# Mutations in an antibody Fv modelled against phosphomannomutase

The target was phosphomannomutase from Lacipirellula parvula, possibly a single domain of it: MNAAVATYSVPRTFAELPYTHSWLQICQHAERLGRAEITEFDTNLEGTWLRFECDGYQFSVGECGSRVQLTVNDSDCRAELLVEVTEHFAALLAPHMRHC

The starting Fv, numbered sequentially along each chain, was: VH: QVQLQESGAEVMKPGASVKISCKATGYTFTDYYMEWVKQRPGHGLEWIGEIDPEDGDTYYNEKFKGKATFTADTSSNTAYMQLSSLTSEDSAVYYCARREALALYWGQGTTLTVSS VL: DIELTQSPATLSVTPGDSVSLSCRASQSIFINLHWYQQKSHESPRLLIKYASVRESGIPSRFSGSGSGTDFTLSINSVETEDFGMYFCQQYNFWRVTFGGGTKLEIK

Modelled complex:
Amino acid sequence: MNAAVATYSVPRTFAELPYTHSWLQICQHAERLGRAEITEFDTNLEGTWLRFECDGYQFSVGECGSRVQLTVNDSDCRAELLVEVTEHFAALLAPHMRHC
Amino acid sequence: QVQLQESGAEVMKPGASVKISCKATGYTFTDYYMEWVKQRPGHGLEWIGEIDPEDGDTYYNEKFKGKATFTADTSSNTAYMQLSSLTSEDSAVYYCARREALALYWGQGTTLTVSS
Amino acid sequence: DIELTQSPATLSVTPGDSVSLSCRASQSIFINLHWYQQKSHESPRLLIKYASVRESGIPSRFSGSGSGTDFTLSINSVETEDFGMYFCQQYNFWRVTFGGGTKLEIK
Repeated sequence: MNAAVATYSVPRTFAELPYTHSWLQICQHAERLGRAEITEFDTNLEGTWLRFECDGYQFSVGECGSRVQLTVNDSDCRAELLVEVTEHFAALLAPHMRHC
Repeated sequence: QVQLQESGAEVMKPGASVKISCKATGYTFTDYYMEWVKQRPGHGLEWIGEIDPEDGDTYYNEKFKGKATFTADTSSNTAYMQLSSLTSEDSAVYYCARREALALYWGQGTTLTVSS
Repeated sequence: DIELTQSPATLSVTPGDSVSLSCRASQSIFINLHWYQQKSHESPRLLIKYASVRESGIPSRFSGSGSGTDFTLSINSVETEDFGMYFCQQYNFWRVTFGGGTKLEIK
């Protein structure tokens, strides 16, 4: 459809997870993703978000109501990397991760 | 080597209760939620709910509240589902499944037949 | 609640045919859709996770695609062992839901 997208990258929200953890837990968990480097952590009236770089892409874990959304800065990011990031943060839904 | 071994087939009368077991081997039992799923003959899959095997917290599909009760025994690595006040509508295959992140890994199923 | 609608309900094919099975979500589930195969008298087996990633040990003739609300499971050159039921599944907000299934049967 939009093969003629402009020359800059288009962000893509690729996953959404329950918001059940503190931002300290989320940040600590992001640090455990190998090859990831946290680039930004910020908060404002609309919510909190964390950004990190992985494999040359900028990812974001952002507050959206009762959920967190996972976003990548380039919609052409390969599916395998999106799945790796999604599974990593979905691990926060495991029982033992609730007790950090 | 990961296995979920469910108890054998059951034939029950209406009004009775039954307890289905699901023994987990090959992984750390308390690291994953255990899901329970109903499949009636010729029908799709219905999610019953899940249990946190570490602390025993449960989450039920509203449709099955009052019908199903989950427990877990960490000393035997076994999850249980009790079905109460059985009717013919409870005749089905019941699966336990380990949830890893967002996907499911299934036991072999337990066939329950409720007949008058 | 999120509903998953699978179509068609039944696909009748000859071994060697290529087929596509559809799963549509009532609202966006992003890439969070999983596909299972259930052969007669067996439990479901995970085929594809997160819309497109084949589980270890699954033959390469199985592939998945889609995101958002529209998802497809493709089987390139169906083999006789592939006949059975196929289900899609999502997990969102502490709830699991399944599609109604597609039966793949021999023509």

All structures and binding effects described here were computed, and only experiments could confirm them.

## Heavy E54Y and light F30I

The variant combining heavy E54Y with light F30I greatly underperformed the starting design in silico. In CDR-H2, tyrosine packed against target H99, which glutamate had only grazed. In CDR-L1, isoleucine still lay along the target's T13–E16 strand, but neighboring light I31 lost its backbone hydrogen bond to F14 and its packing on L82. The smaller, branched side chain may have seated the loop less well, although neither mutation was isolated.

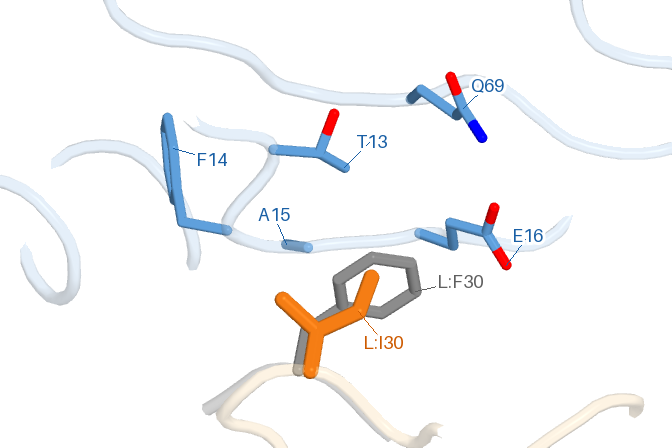
Light F30I beside target T13–E16 and Q69, with the old side chain gray, the new one orange and target residues blue. Only one of the repeated predictions is pictured each time, with dashes for its possible hydrogen bonds; only those that persist from model to model count as bonds in the text.

## Heavy R99L and light Y50R

Heavy R99L with light Y50R was strongly disfavored by the calculation. Heavy R99, in CDR-H3, had only brushed target L93, whereas light Y50, in CDR-L2, had covered the helical residues V83, T86 and E87. The variant could not be placed reliably on the target, leaving the contribution of each mutation unresolved.

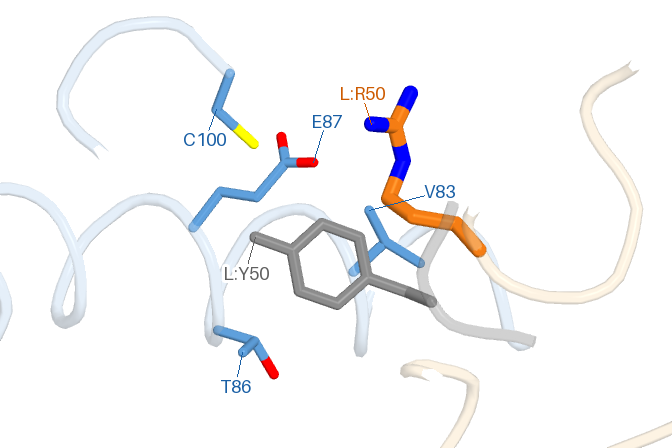
Light Y50R with target V83, T86, E87 and C100.

## Light F30S

Light F30S alone was predicted to impair binding severely, and no dependable binding mode emerged. Serine is too small and polar to replace a phenyl ring lying across target T13–E16, so this packing probably helped anchor the Fv.

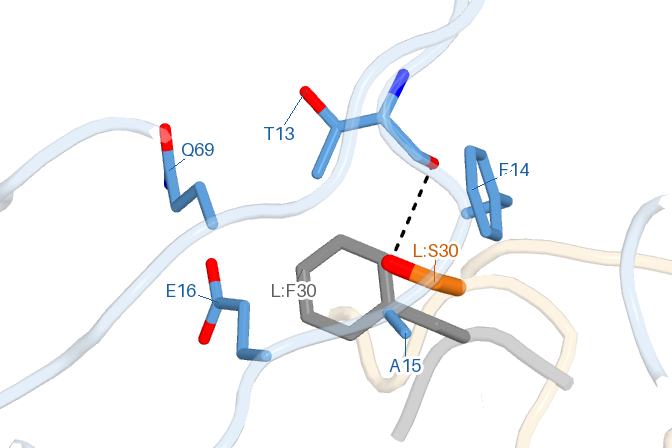
Light F30S with target T13–E16 and Q69.

## Heavy Y33D

Heavy Y33D was predicted to improve binding and became the new parent. This CDR-H1 position still packed on target P95, but its hydrogen bond to R98 became a salt bridge, suggesting that a short carboxylate suited the arginine better than a phenol did. Nearby, heavy D55 lost its own bridge to R98, the backbone of heavy D31 hydrogen-bonded to target H96, and heavy D52 and E54 engaged target H99.

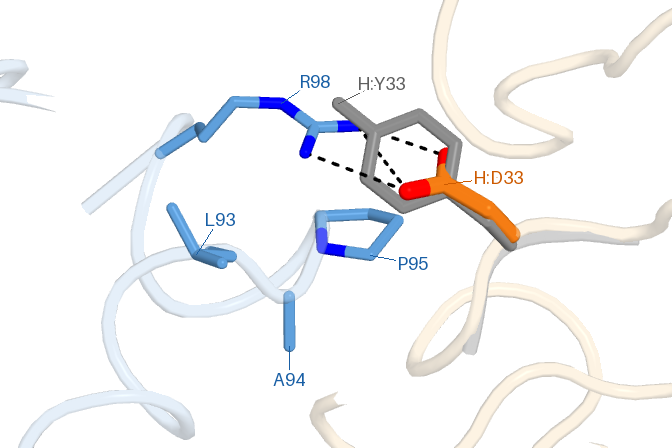
Heavy Y33D with target L93, A94, P95 and R98.

## Heavy Y32D and light V53A

Predicted affinity was lower with heavy Y32D and light V53A. Heavy position 32 stayed at the interface margin near target P95, while alanine in CDR-L2 gave up most of valine's hydrophobic contact with target V83. The Fv shifted, and heavy D33 exchanged its contacts with P95 and R98 for a hydrogen bond to H96. New bonds to that histidine apparently did not compensate.

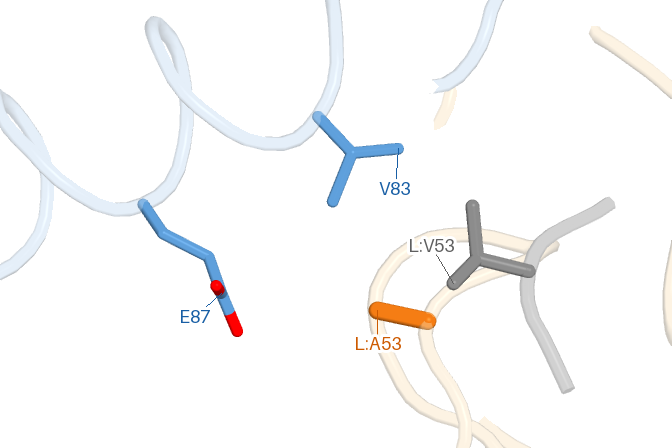
Light V53A with target V83 and E87.

## Heavy R99I

The heavy R99I variant was predicted to bind far worse than the parent. Removing a positive charge close to target R98 might have relieved repulsion, but isoleucine found no stable contact, the Fv moved, and heavy D52 lost its hold on target P95 and H99. The arginine may have supported the surrounding loops, a role its target contacts would not reveal.

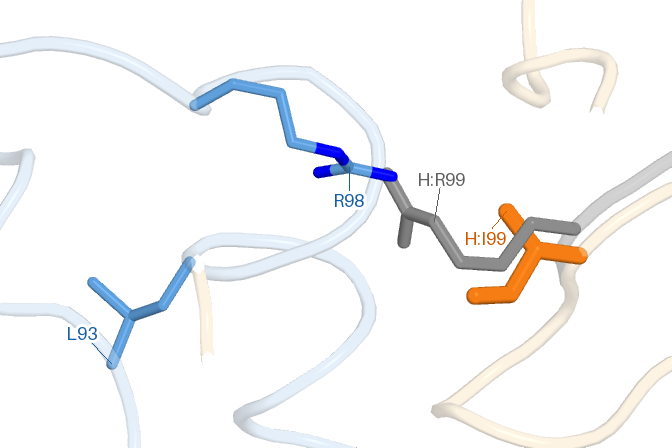
Heavy R99I with target L93 and R98.

## Heavy D52Y/A101W/L102W and light W94Y

Heavy D52Y/A101W/L102W with light W94Y underperformed in silico. The CDR-H3 tryptophans spread from target A90 onto residues including T86, E87 and M97. However, heavy Y52 packed on target H96 in place of aspartate's salt bridge to R98, and light Y94 lost tryptophan's packing on that arginine. The added bulk, accompanied by a shift of the Fv, seemingly failed to repay these losses.

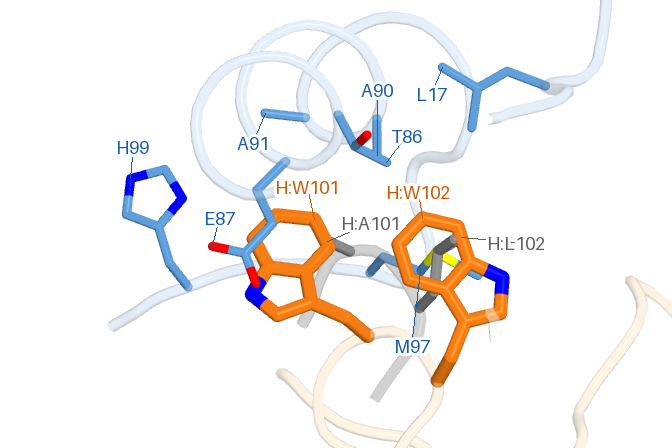
Heavy A101W/L102W with target L17, T86, E87, A90, A91, M97 and H99.

## Heavy Y32F and light F30R

Pairing heavy Y32F with light F30R gave a much lower predicted affinity and no credible arrangement of the complex. The heavy mutation removed only a hydroxyl from a peripheral residue near target P95. The likelier cause was therefore the flexible, charged arginine replacing the ring on target T13–E16.

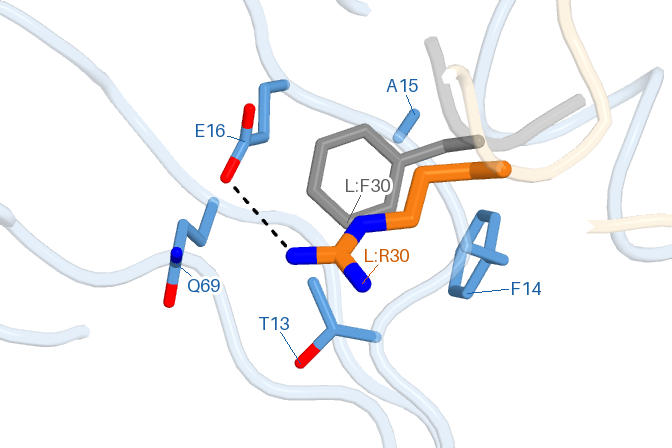
Light F30R with target T13–E16 and Q69.

## Light Y91R

The calculation disfavored light Y91R. This CDR-L3 tyrosine had made only glancing contact with target L93, and arginine made no lasting contact at all. More distant interactions also disappeared, including those of heavy D52 and E54 with target H99, hinting at a structural role for the ring.

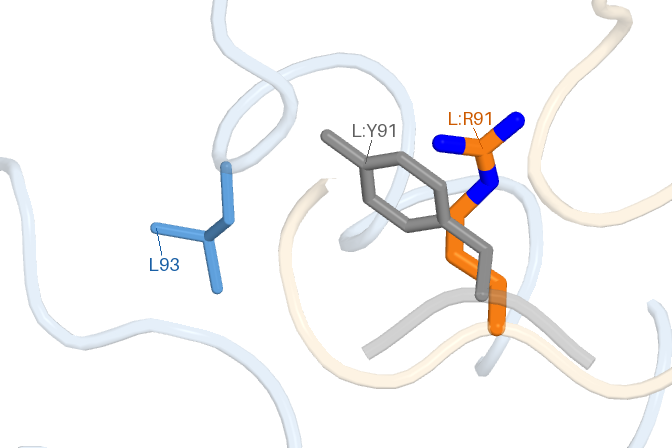
Light Y91R with target L93.

## Heavy D52S and light F93L

Heavy D52S together with light F93L was predicted to bind worse. Serine kept the packing on target P95, but offered R98 a neutral hydrogen bond instead of a salt bridge, and CDR-H2 lost contacts with H99. In CDR-L3, leucine packed on target R67 as phenylalanine had. The missing charge was thus a plausible, though untested, explanation.

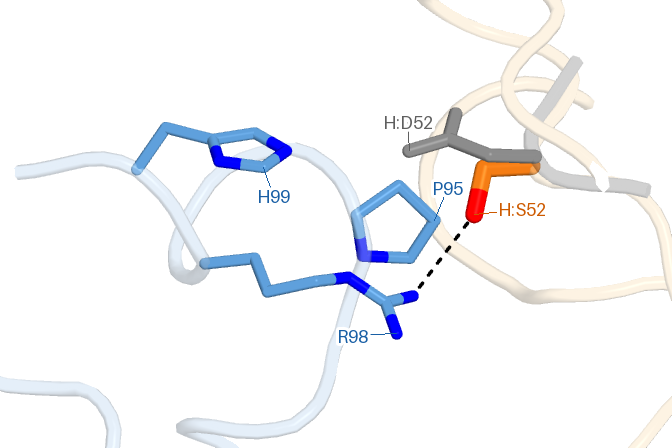
Heavy D52S with target P95, R98 and H99.

## Light S52D

Light S52D fell far behind the parent in silico. The CDR-L2 serine had skimmed target A79, and aspartate found no partner. Meanwhile, light I31 lost its packing on target F14 and L82, and heavy L102 left A90. An acid may have been unwelcome near the helix bearing target E80 and E87, but the contacts gave no direct cause.

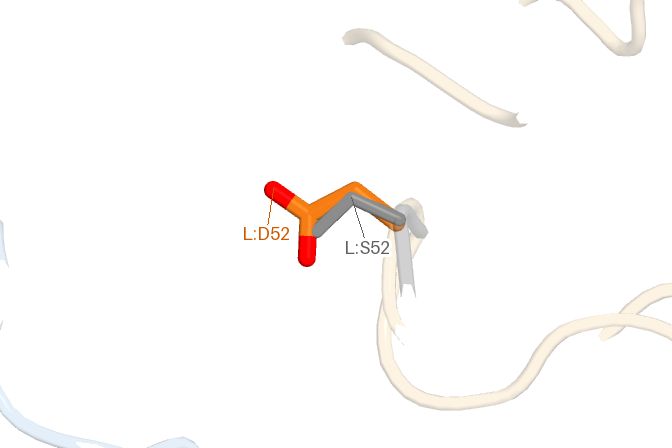
Light S52D, with the old binder laid onto the new pose and no target residue near enough to draw.

## Heavy L102I and light I31L/Y50Q/F93M

Heavy L102I with light I31L/Y50Q/F93M was predicted to impair binding greatly. Light L31 kept the backbone bond to target F14 but traded L82 for R12, while light Q50 hydrogen-bonded to T86 and lost E87. Heavy I102 moved from target A90 to T86 and E87, and light M93 added P18 and M97. As the Fv shifted, heavy D52 lost target P95 and H99, so gains in one region may have come at another's expense.

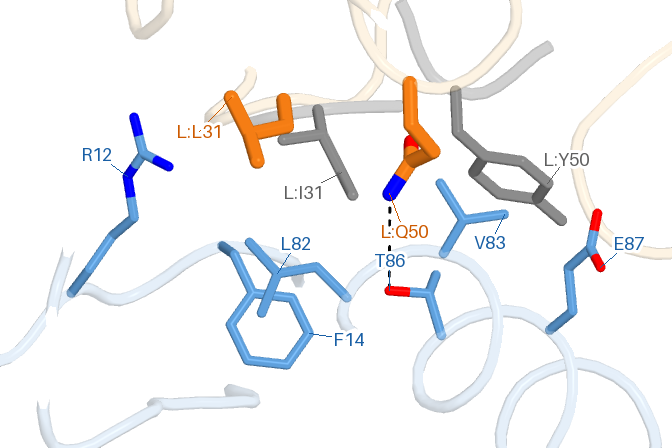
Light I31L/Y50Q with target R12, F14, L82, V83, T86 and E87.

## Heavy P53V and light I31L/Y50L/F93D

Predicted affinity also dropped with heavy P53V and light I31L/Y50L/F93D. Light L31 again packed on target R12 and F14, this time without the backbone bond. Light L50 covered target V83 and T86 but missed E87, and light D93 scarcely met R67 despite their opposite charges. Heavy V53 lost proline's slight contact with target P95. Any of these losses could have contributed.

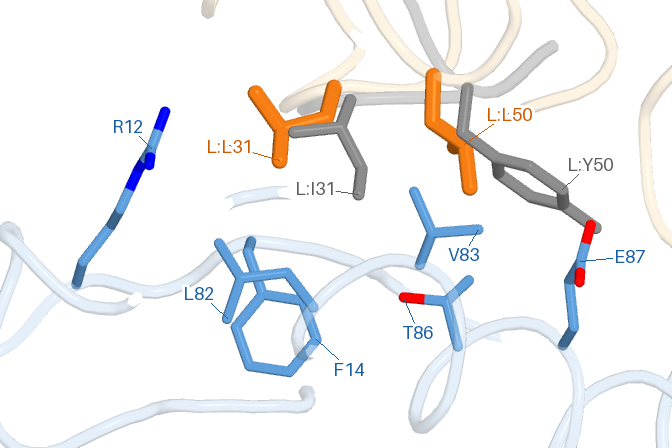
Light I31L/Y50L with target R12, F14, L82, V83, T86 and E87.

## Light I31Y/K49Y

Light I31Y/K49Y was disfavored by the calculation. Light Y31 hydrogen-bonded to target R12 and still packed on F14, but lost the backbone bond and the L82 contact. At framework position 49, tyrosine forfeited lysine's salt bridge to target E87 and merely grazed E80. The Fv repositioned, suggesting that the rings fitted the original arrangement poorly.

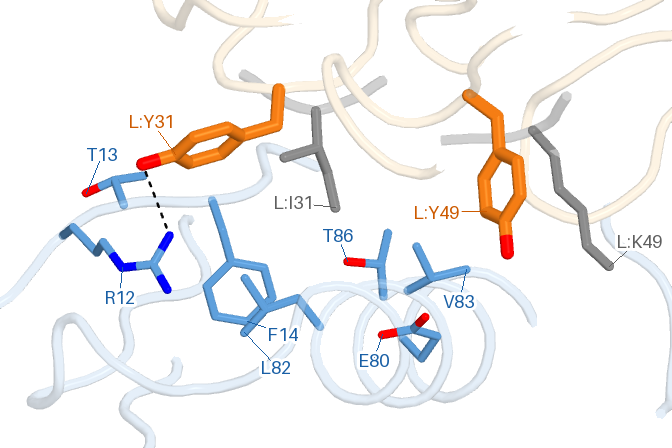
Light I31Y/K49Y with target R12, T13, F14, E80, L82, V83 and T86.

## Light F30K

With light F30K, predicted affinity was far lower, and the complex could not be modelled with confidence. Although target E16 offered a possible charge partner, lysine did not substitute for the ring. Together with the isoleucine, serine and arginine variants, this pointed to a need for a broad, flat surface against T13–E16.

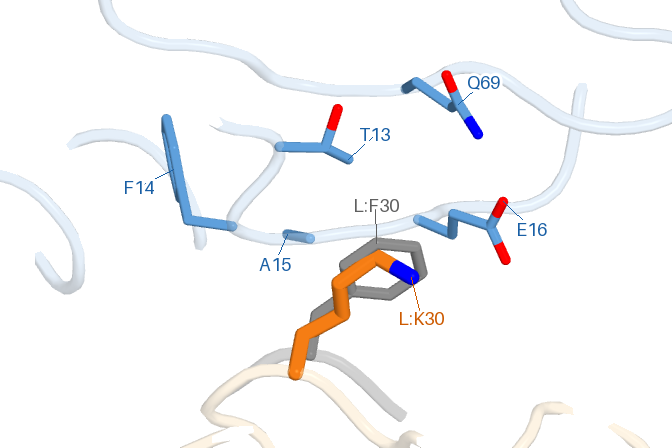
Light F30K with target T13–E16 and Q69.

## Heavy D55Y and light W94E

Heavy D55Y with light W94E outperformed the parent in silico and replaced it. Tyrosine packed on target H99, as aspartate had, perhaps providing a better surface for the imidazole. Light E94 lost tryptophan's packing on target R98 and formed no persistent contact. Elsewhere, light Y50 gained a hydrogen bond to target E87 and light V53 reached A79, while heavy D52 and E54 lost contacts with H99. Neither mutation could be credited individually.

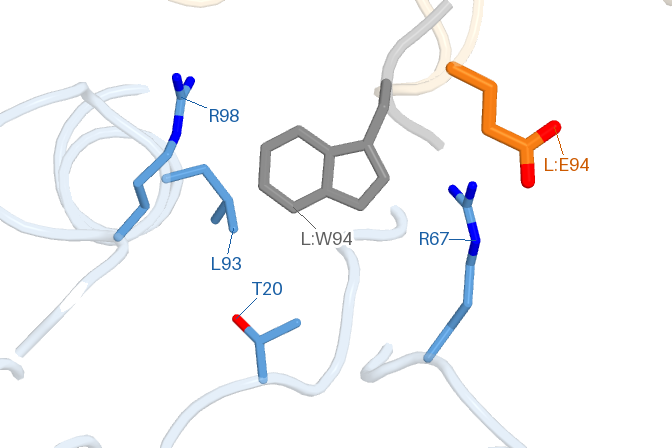
Light W94E with target T20, R67, L93 and R98.

## Heavy F29L/Y32D

Heavy F29L/Y32D left predicted affinity essentially unchanged, and the parent was retained. Position 29 had no steady target contact with either side chain, and position 32 remained marginal to target P95. Heavy D31 lost its interactions with target H96 at little apparent cost. This tolerance suggested that light V53A had driven the earlier decline with heavy Y32D, although the backgrounds differed.

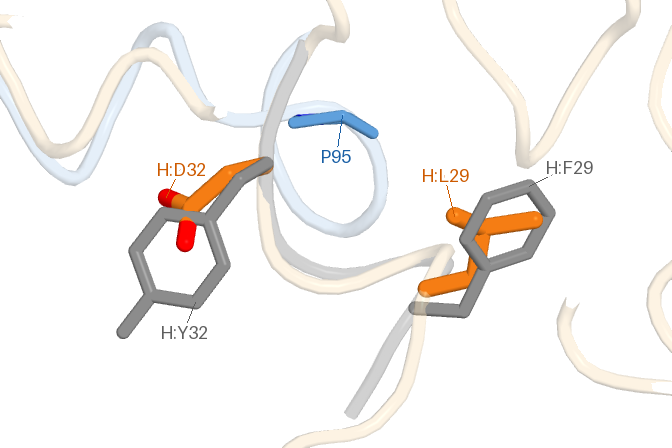
Heavy F29L/Y32D with target P95.

## Heavy E54G and light N32L/V53I/V96N

Heavy E54G with light N32L/V53I/V96N was predicted to bind better and was carried forward. In CDR-L1, leucine turned asparagine's glancing contact with target A15 into packing, while the larger light I53 added target E80 to A79 and V83. Heavy G54 gave up packing on target P95, heavy A101 lost E87, and light position 96 remained without a steady contact. Fuller hydrophobic coverage of the strand and helix was a reasonable explanation, although no mutation was tested alone.

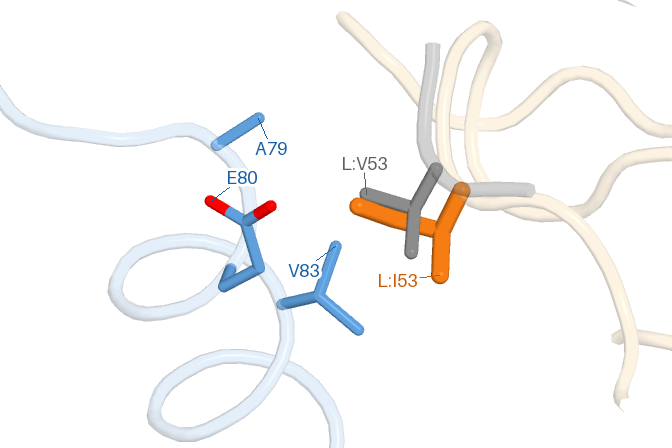
Light V53I with target A79, E80 and V83.

## The final design and the target's preferences

The best design carried heavy Y33D/E54G/D55Y and light N32L/V53I/W94E/V96N, and it far outperformed the starting Fv in silico, with a confidently modelled interface: VH: QVQLQESGAEVMKPGASVKISCKATGYTFTDYDMEWVKQRPGHGLEWIGEIDPGYGDTYYNEKFKGKATFTADTSSNTAYMQLSSLTSEDSAVYYCARREALALYWGQGTTLTVSS VL: DIELTQSPATLSVTPGDSVSLSCRASQSIFILLHWYQQKSHESPRLLIKYASIRESGIPSRFSGSGSGTDFTLSINSVETEDFGMYFCQQYNFERNTFGGGTKLEIK

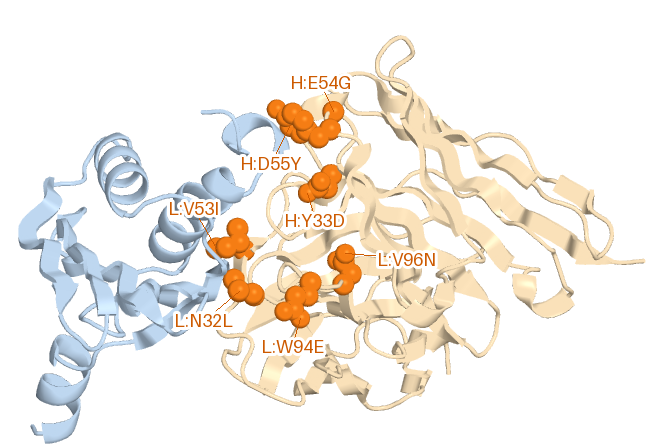
The final complex, with the target pale blue, the binder pale orange and side chains differing from the start as orange spheres.

The predictions favored nonpolar packing along the target's T13–E16 strand. Phenylalanine at light 30 was the clearest requirement, accompanied by light I31, with its backbone bond to F14, and light L32 against A15. On the target's A79–E87 helix, they favored a substantial aliphatic residue at light 53 and tyrosine at light 50, which both packed and hydrogen-bonded to E87. Light F93 covered target L17, P18 and L93, and the light N92 backbone bonded to R67.

Around target P95–H99, the calculations favored short acids at heavy 33 and 52. Both packed on P95 in the final model, where heavy D52 supplied the salt bridge to R98 and heavy Y55 lay against H99.

The predictions argued against small or charged residues at light 30, an acid at light 52, and replacing heavy R99 or light Y91, even though those last two residues made little target contact. Variants with bulky CDR-H3 rings or substitutions at light 31, 49 or 50 were also disfavored, though only in combinations. Overall, the favored designs refined the existing fit, whereas new contacts that came with a displaced Fv brought no predicted benefit.